# Nanobody variants against a Shewanella DUF4402 domain-containing protein

Target sequence: MLTTFILASVIGQTSFNLVVPLQIAETQSINLGDIANLASARCRVVLNLRSGDACVESEWGPGVIHISGAADESVMIHLSPVYAGDISFIPLLSNGTQSDKYLVQDGGLDISIGGELILQKPLTLTQYQISYMVEVNYQ

Starting nanobody (both chains numbered sequentially): EVQLVESGGGLVQPGRSLTLSCAASGSANDNTWDGWYRQAPGKQRELVAAISAFVTGTADSVKGRFTISRDNAKNSIYLQMNSLRPEDTALYYCARFNHNDGDKIYWGQGTQVTVSS

Predicted structure:
């Protein structure tokens, strides 16, 4: 017994592009060093420079983030300030700005991150950690 | 008005760990500080650790041993207490205040931690 079917068919197509995702890792935390616990205290770290009336002699250093992604592509890095009562922390790039463009290298990109700490009033505790946000986007 | 309820205290041997929990009746915002205080017999209440949206702090006496954390989804504040010492024996209180709210501090009833051999 032969069964005849009327068939309708079409060949559809799909396409996609592969992209290299951005990956971001903090490989070294910012160490602001010892800070004088005074009203209007300020201490600023950018690259290998530390300045401000509240910077007490101590070990200190900038942080480092590692960014990997598509080589030879431009990224924008944006650093958001932290405001927490009497504590203000303004993260800074190596040129003292909060936002700039960078070119991703083959093997990734290491960015030095520093910042400026500002205390409006003396604080109660002695050891603090501050979390800040780093945003990275392809341009 | 905020209600705070601590739990997790107990009797432990030196060198062991405990985790204290604090259930808060309301959510924290960016101006909210939560803290753990302790009071040993015959001593004044002291701040041990504090946490806000972006900042944590600890007292020198517990440096490297105690860690504060906060889970805003659960309205809960935690104190991880490692390498406990007899000197950590105290009544531990959870507290909350908003920095911009002046002088109002909300306190829990406390949970006892006893460290003895």
């Amino acid at each position: 017994m032969l069964t005849t079917f009327i068939l309708a068919s079409v060949i559809g197509q799909t396409s996609f592009n592969l992209v290299v995702p951005l990956q971001i890792a903090e490989t070294q935390s910012i160490n602001l060093g010892d800070i004088a616990n005074l009203a209007s205290a300020r201490c600023r770290v950018v690259l290998n420079l530390r300045s401000g009336d509240a910077c007490v002699e101590s070990e200190w250093g900038p942080g480092v983030i590692h960014i990997s992604g598509a080589a030879d592509e431009s990224v924008m890095i944006h650093l958001s300030p932290v405001y927490a009562g009497d504590i203000s922390f303004i993260p800074l790039l190596s040129n003292g700005t909060q936002s700039d463009k960078y070119l991703v290298q083959d093997g990734g990109l290491d960015i030095s991150i520093g910042g400026e700490l500002i205390l409006q009033k003396p604080l109660t505790l002695t050891q603090y950690q501050i979390s800040y946000m780093v945003e990275v986007n392809y341009q | 008005e905020v209600q705070l309820v601590e739990s997790g205290g107990g009797l432990v041997q030196p060198g062991r760990s405990l985790t204290l929990s604090c259930a808060a009746s309301g959510s924290a915002n960016d101006n909210t500080w939560d803290g753990w205080y302790r009071q040993a017999p015959g001593k004044q209440r002291e701040l041990v650790a504090a946490i806000s949206a972006f900042v944590t702090g600890t007292a020198d006496s517990v440096k490297g041993r105690f860690t504060i954390s906060r889970d805003n989804a659960k309205n809960s504040i935690y104190l991880q207490m490692n390498s406990l010492r007899p000197e950590d024996t105290a009544l531990y209180y959870c507290a909350r205040f908003n920095h911009n709210d002046g002088d109002k501090i909300y306190w829990g009833q406390g949970t006892q931690v006893t460290v003895s051999s």

All structures and binding effects described here were predicted by computation, not measured.

## Design 1: Val55→Met/Gly57→Leu/His99→Arg

In the binder's CDR2, Val55 lay against target Ala84, Tyr128 and Ile130, while Gly57 grazed target Leu125, Gln127 and Tyr128. His99, in CDR3, rested on target Gly85. Relative to the starting template, the mutations were predicted to be highly detrimental to binding. No reliable pose emerged. Larger CDR2 side chains may have crowded the target, but no mutation could be singled out.

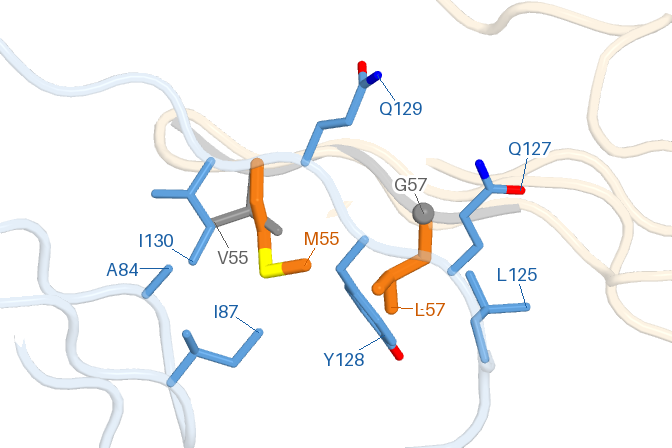
Val55→Met/Gly57→Leu on the template's pose near target Ala84, Tyr128 and Ile130, with old side chains gray, new ones orange and target residues blue. The close-ups each come from a single predicted structure, whose polar contacts are dashed; the discussion ignores those that don't recur across predictions.

## Design 2: Trp33→Gln/Gly57→Phe/His99→Gln

Trp33, in CDR1, had leaned on target Ala84 and was replaced along with Gly57 and His99. The computed effect on binding was roughly null, and the template stayed. The nanobody, however, docked differently. Gln33 hydrogen-bonded to target Asn95, Phe57 met target Gly96, and Gln99 touched target Tyr102 and Ile111 while bonding to the Ser112 backbone. The tie therefore did not show that phenylalanine fitted the original site.

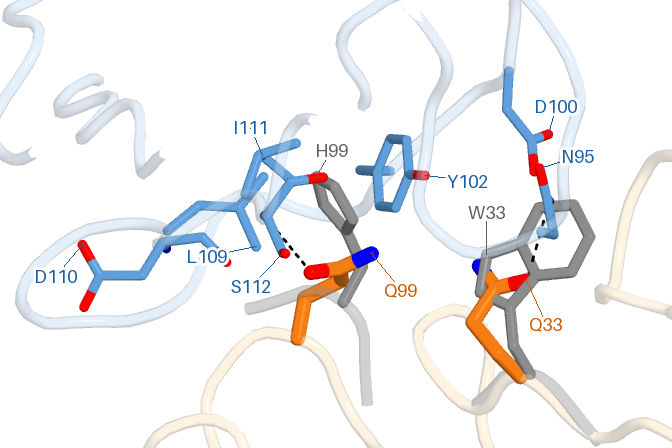
Trp33→Gln/His99→Gln near target Asn95, Tyr102 and Ser112, with the template laid onto the new pose.

## Design 3: Ser52→Thr/Phe54→Trp/Gly57→Asp

Besides Gly57, this design changed Ser52, which skimmed target Ala84, and Phe54, which covered target Val82 and shared a backbone hydrogen bond with target Ser131. Predicted affinity after these CDR2 mutations was sharply reduced. The binder could not be placed with confidence, perhaps because of added bulk or a charge pressed against the target strand.

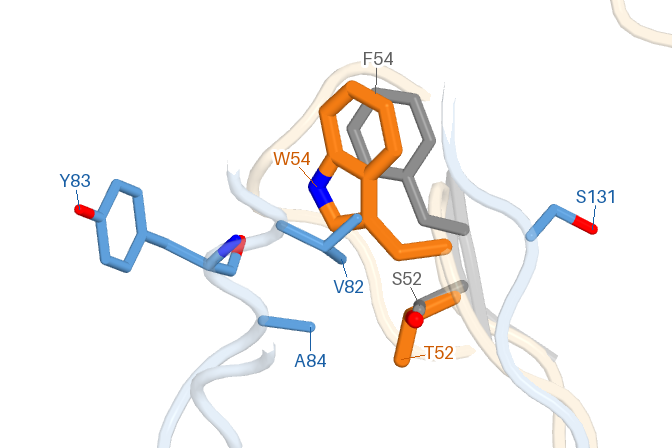
Ser52→Thr/Phe54→Trp on the template's pose, beside target Val82, Ala84 and Ser131.

## Design 4: Gly57→Ser

Gly57, in glancing contact with target Leu125, Gln127 and Tyr128, was mutated alone. The modelled interface was far worse than the template's, with no dependable pose. Its neighbours Thr56 and Thr58 had paired backbone to backbone with the target strand. That pairing probably left no room for even a small side chain, or required backbone angles that favor glycine.

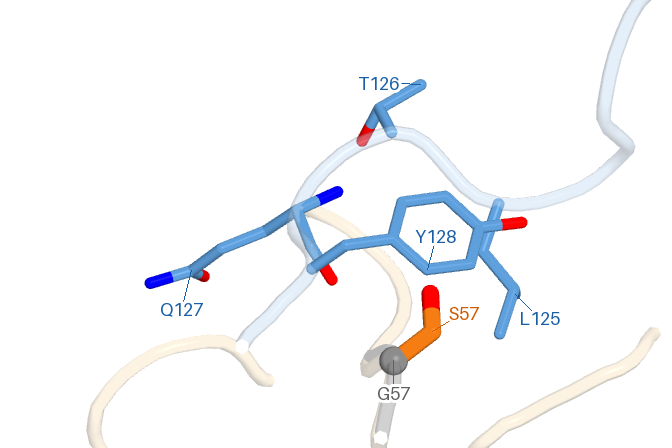
Gly57→Ser on the template's pose, beside target Leu125, Gln127 and Tyr128.

## Design 5: Ser52→Gly/Phe54→Ile/Thr56→Asp

Thr56, in CDR2, had made a backbone hydrogen bond with target Gln129, while Ser52 and Phe54 faced target Ala84 and Val82. The mutant's predicted binding was greatly diminished, and no convincing complex formed. A more flexible glycine and an aspartate poorly suited to strands may have loosened the pairing.

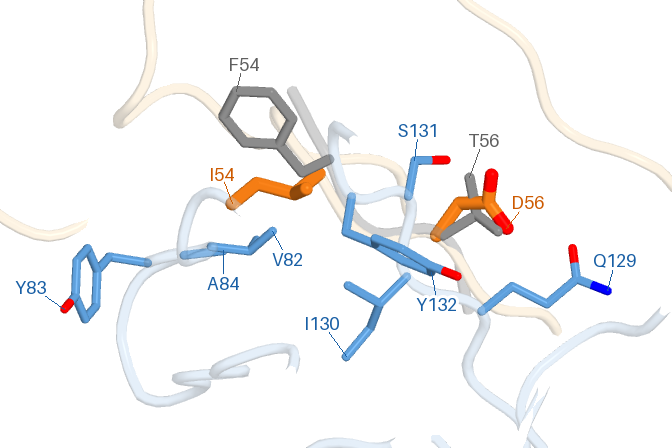
Phe54→Ile/Thr56→Asp on the template's pose, near target Val82, Gln129 and Ser131.

## Design 6: Asn100→Asp

Asn100, in CDR3, had no persistent contact with the target. Exchanging its amide for a carboxylate gave a much better predicted binder, which became the template. Asp100 made no lasting contact either, so its contacts did not explain the gain. An effect on loop shape or long-range electrostatics was possible.

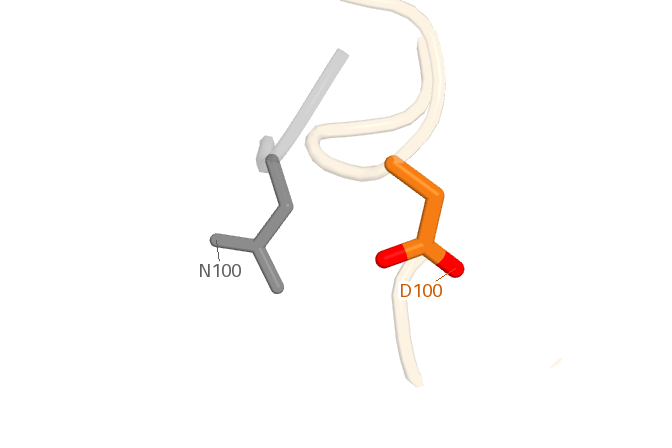
Asn100→Asp with the earlier binder laid onto the new pose and no target residue close enough to draw.

## Design 7: Thr56→Met

Thr56 had held target Gln129 through the backbone. Methionine was predicted to be about neutral for binding and was not carried forward. Met56 kept the same hydrogen bond, suggesting that the main chain mattered more here than threonine's hydroxyl or branching.

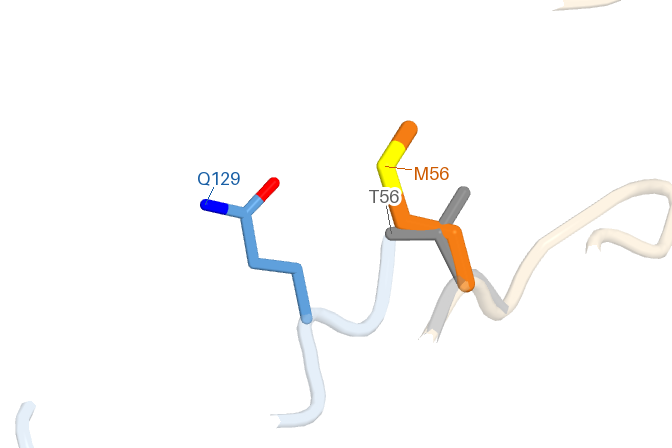
Thr56→Met beside target Gln129.

## Design 8: Val55→Leu/Thr56→Asn/Thr58→Gln

In the template's CDR2, Val55 touched target Ala84 and Ile130, Thr56 paired with target Gln129, and Thr58 made backbone hydrogen bonds with target Thr126 and Gln127. The computed effect on binding was strongly unfavorable, leaving no trustworthy pose. Each mutation removed a β-branched residue, which together may have destabilized the extended shape needed for pairing.

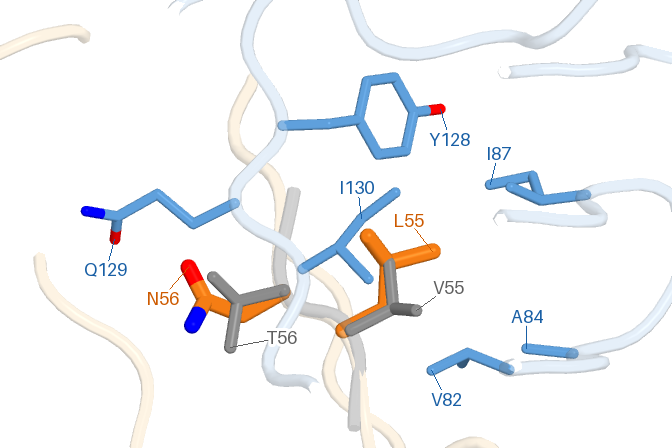
Val55→Leu/Thr56→Asn near target Ala84, Gln129 and Ile130.

## Design 9: Ser52→Lys/Gly57→Glu/Ala59→Pro

These CDR2 residues had all touched the target only lightly, Ala59 at target Leu125 and Thr126. Expected affinity after the mutations fell steeply, and the binding mode was unresolved. Losing Gly57 could have sufficed, as in design 4, though proline may also have distorted the backbone.

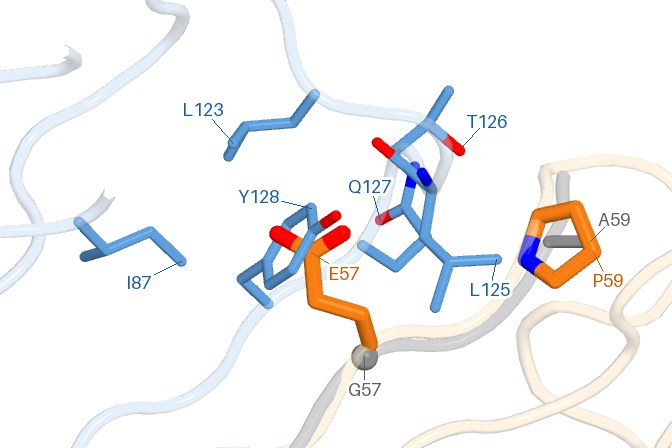
Gly57→Glu/Ala59→Pro on the template's pose, near target Leu125, Thr126 and Tyr128.

## Design 10: Ser52→Gly/Phe54→Arg/Thr58→Tyr

Ser52 had brushed target Ala84, while Phe54 and Thr58 held opposite ends of the backbone pairing. The modelled interface was much worse than the template's. With no reliable placement, there were no new contacts to interpret. As in design 5, glycine at position 52 may have made CDR2 too flexible.

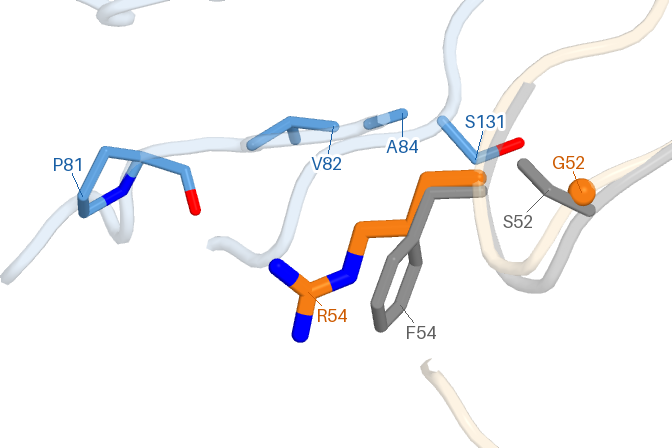
Ser52→Gly/Phe54→Arg on the template's pose, near target Val82, Ala84 and Ser131.

## Design 11: Trp33→Leu/Phe54→Asp/Val55→Leu

Together, the original residues had covered the nonpolar patch of target Val82, Ala84 and Ile130. Predicted binding of the mutant was severely diminished, and no credible pose was found. Removing both aromatic side chains and placing a carboxylate by target Val82 plausibly spoiled that cover, and leucine may have fitted poorly at position 55.

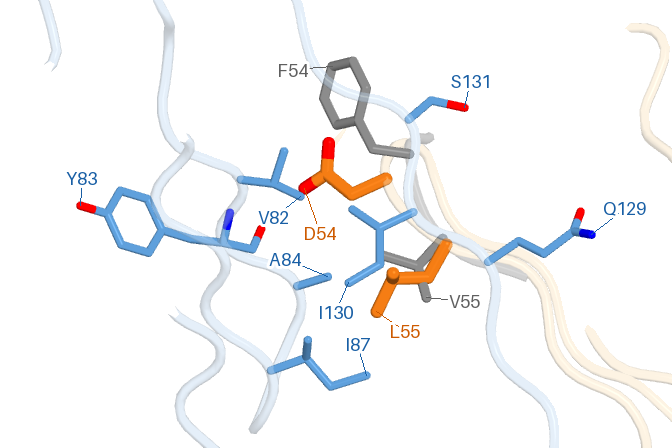
Phe54→Asp/Val55→Leu on the template's pose, near target Val82, Ala84 and Ile130.

## Design 12: Phe54→Arg/Thr58→Tyr/Ile105→Thr

Phe54 had rested on target Val82 and Thr58 had paired with target Thr126 and Gln127, whereas Ile105, in CDR3, lacked a stable contact. The result was a worse predicted binder. Arg54 and Tyr58 preserved the earlier contacts, Tyr58 also lay against target Gln127, and Thr105 stayed unengaged, so the contacts did not account for the loss. Because the pose survived here, Ser52→Gly looked a likelier contributor to the larger drop in design 10.

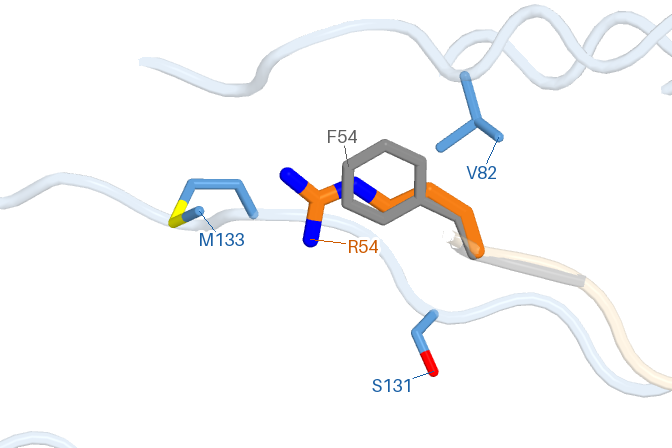
Phe54→Arg beside target Val82, Ser131 and Met133.

## Design 13: Ser52→Ala/Phe54→Arg/Phe97→Trp

Ser52 had skimmed target Ala84, Phe54 had engaged target Val82 and Ser131, and Phe97, in CDR3, had no consistent target contact. The mutations were predicted to be beneficial for binding, and this design became the template. Ala52 still grazed target Ala84, and Trp97 gained no steady contact. Arg54 retained phenylalanine's contacts and also packed against target Ser131. Its long aliphatic stem may have stood in for the ring, but no single mutation could be credited.

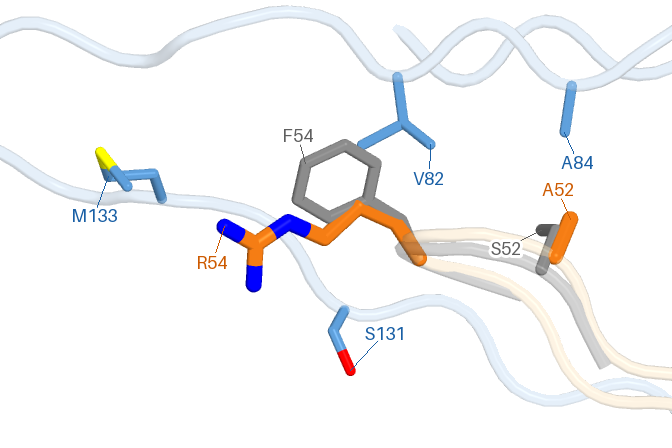
Ser52→Ala/Phe54→Arg near target Val82, Ala84 and Ser131.

## Design 14: Thr58→Met/Ala59→Met/His99→Lys

Thr58 and Ala59 had adjoined target Thr126, and His99 had sat on target Gly85. The computed effect on binding was essentially null, so the template was kept. Lys99 formed a salt bridge with target Asp86 and hydrogen bonds with target Gln120 and the Gly85 backbone, while binder Trp33 reached target Ile87. Met59 remained peripheral. Met58 lost the backbone bond to target Thr126, and framework Asp60 traded its backbone bond with that residue for another hydrogen bond. Gains and losses may have cancelled.

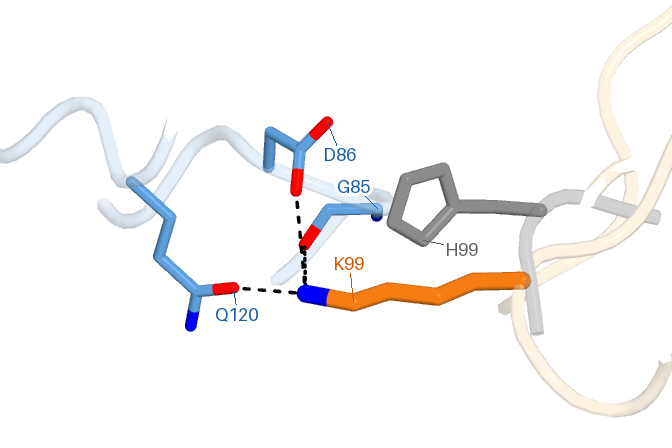
His99→Lys beside target Gly85, Asp86 and Gln120.

## Design 15: Gly57→Trp/Thr58→Tyr/His99→Ser

Gly57 and Thr58 had run alongside target Gln127, and His99 had touched the target loop at Gly85. Predicted affinity afterwards was greatly reduced, with no well-defined pose. Tryptophan at a position that had not accepted even serine was the likeliest cause.

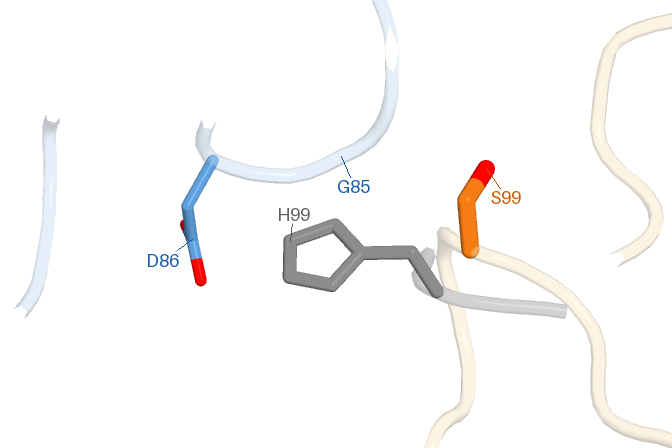
His99→Ser on the template's pose, near target Gly85 and Asp86.

## Design 16: Val55→Ile

Val55, nestled against target Ala84 and Ile130, was lengthened by one carbon. The modelled interface was worse than the template's. Ile55 kept both contacts and added target Val82 and Ile87, so touching more residues did not mean a better fit. The site was probably already filled by valine, consistent with the losses in designs carrying leucine or methionine there.

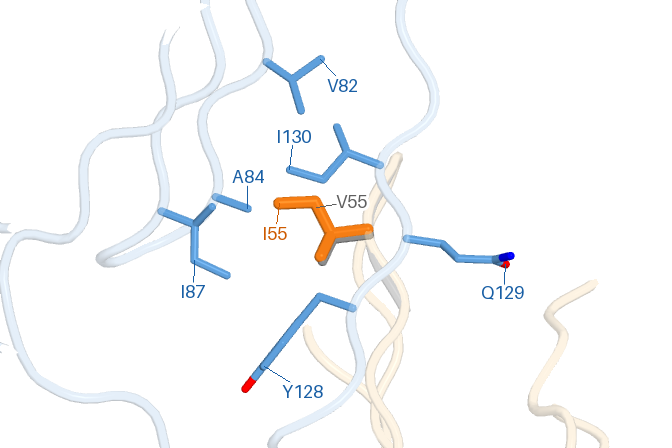
Val55→Ile among target Val82, Ala84, Ile87 and Ile130.

## The final template: Ser52→Ala/Phe54→Arg/Phe97→Trp/Asn100→Asp

Design 13 ranked best overall, with a confidently modelled interface and far better predicted binding than the start.

Final sequence: EVQLVESGGGLVQPGRSLTLSCAASGSANDNTWDGWYRQAPGKQRELVAAIAARVTGTADSVKGRFTISRDNAKNSIYLQMNSLRPEDTALYYCARWNHDDGDKIYWGQGTQVTVSS

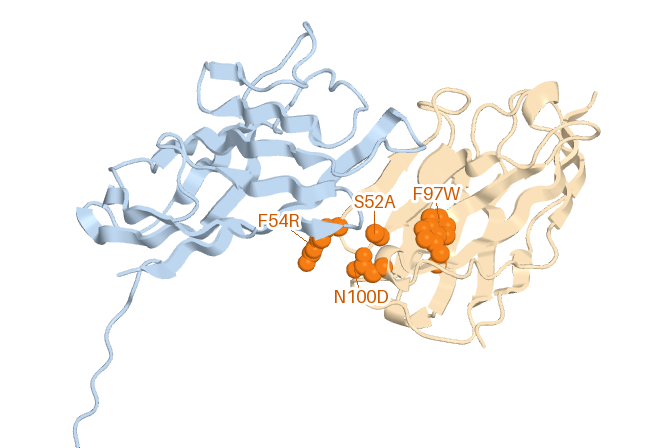
The whole final complex, target pale blue and binder pale orange, with Ser52→Ala/Phe54→Arg/Phe97→Trp/Asn100→Asp as orange spheres.

## What the target wanted from a binder

The predictions favored a CDR2 that paired with the target strand from Thr126 to Ser131 through the backbones of binder positions 54, 56 and 58. Around it, binder Trp33 met target Ala84 and His99 met target Gly85. From the framework, Leu47 covered target Thr124 and Leu125, while Asp60 and Lys63 engaged target Thr126 and Gln127.

The clearest preferences were glycine at 57, a compact nonpolar valine at 55, and aspartate over asparagine at 100, despite its lack of steady contact. Threonine suited 56 and 58, with methionine tolerated at 56 and, alongside other mutations, at 58. Ala52, Arg54 and Trp97 were favored only as a set.

The predictions argued against any side chain at 57, since none retained the original pose, and against enlarging Val55. Less directly, they disfavored glycine at 52 and removing several β-branched residues from CDR2 at once. Extra contacts, even a salt bridge, did not guarantee better predicted binding.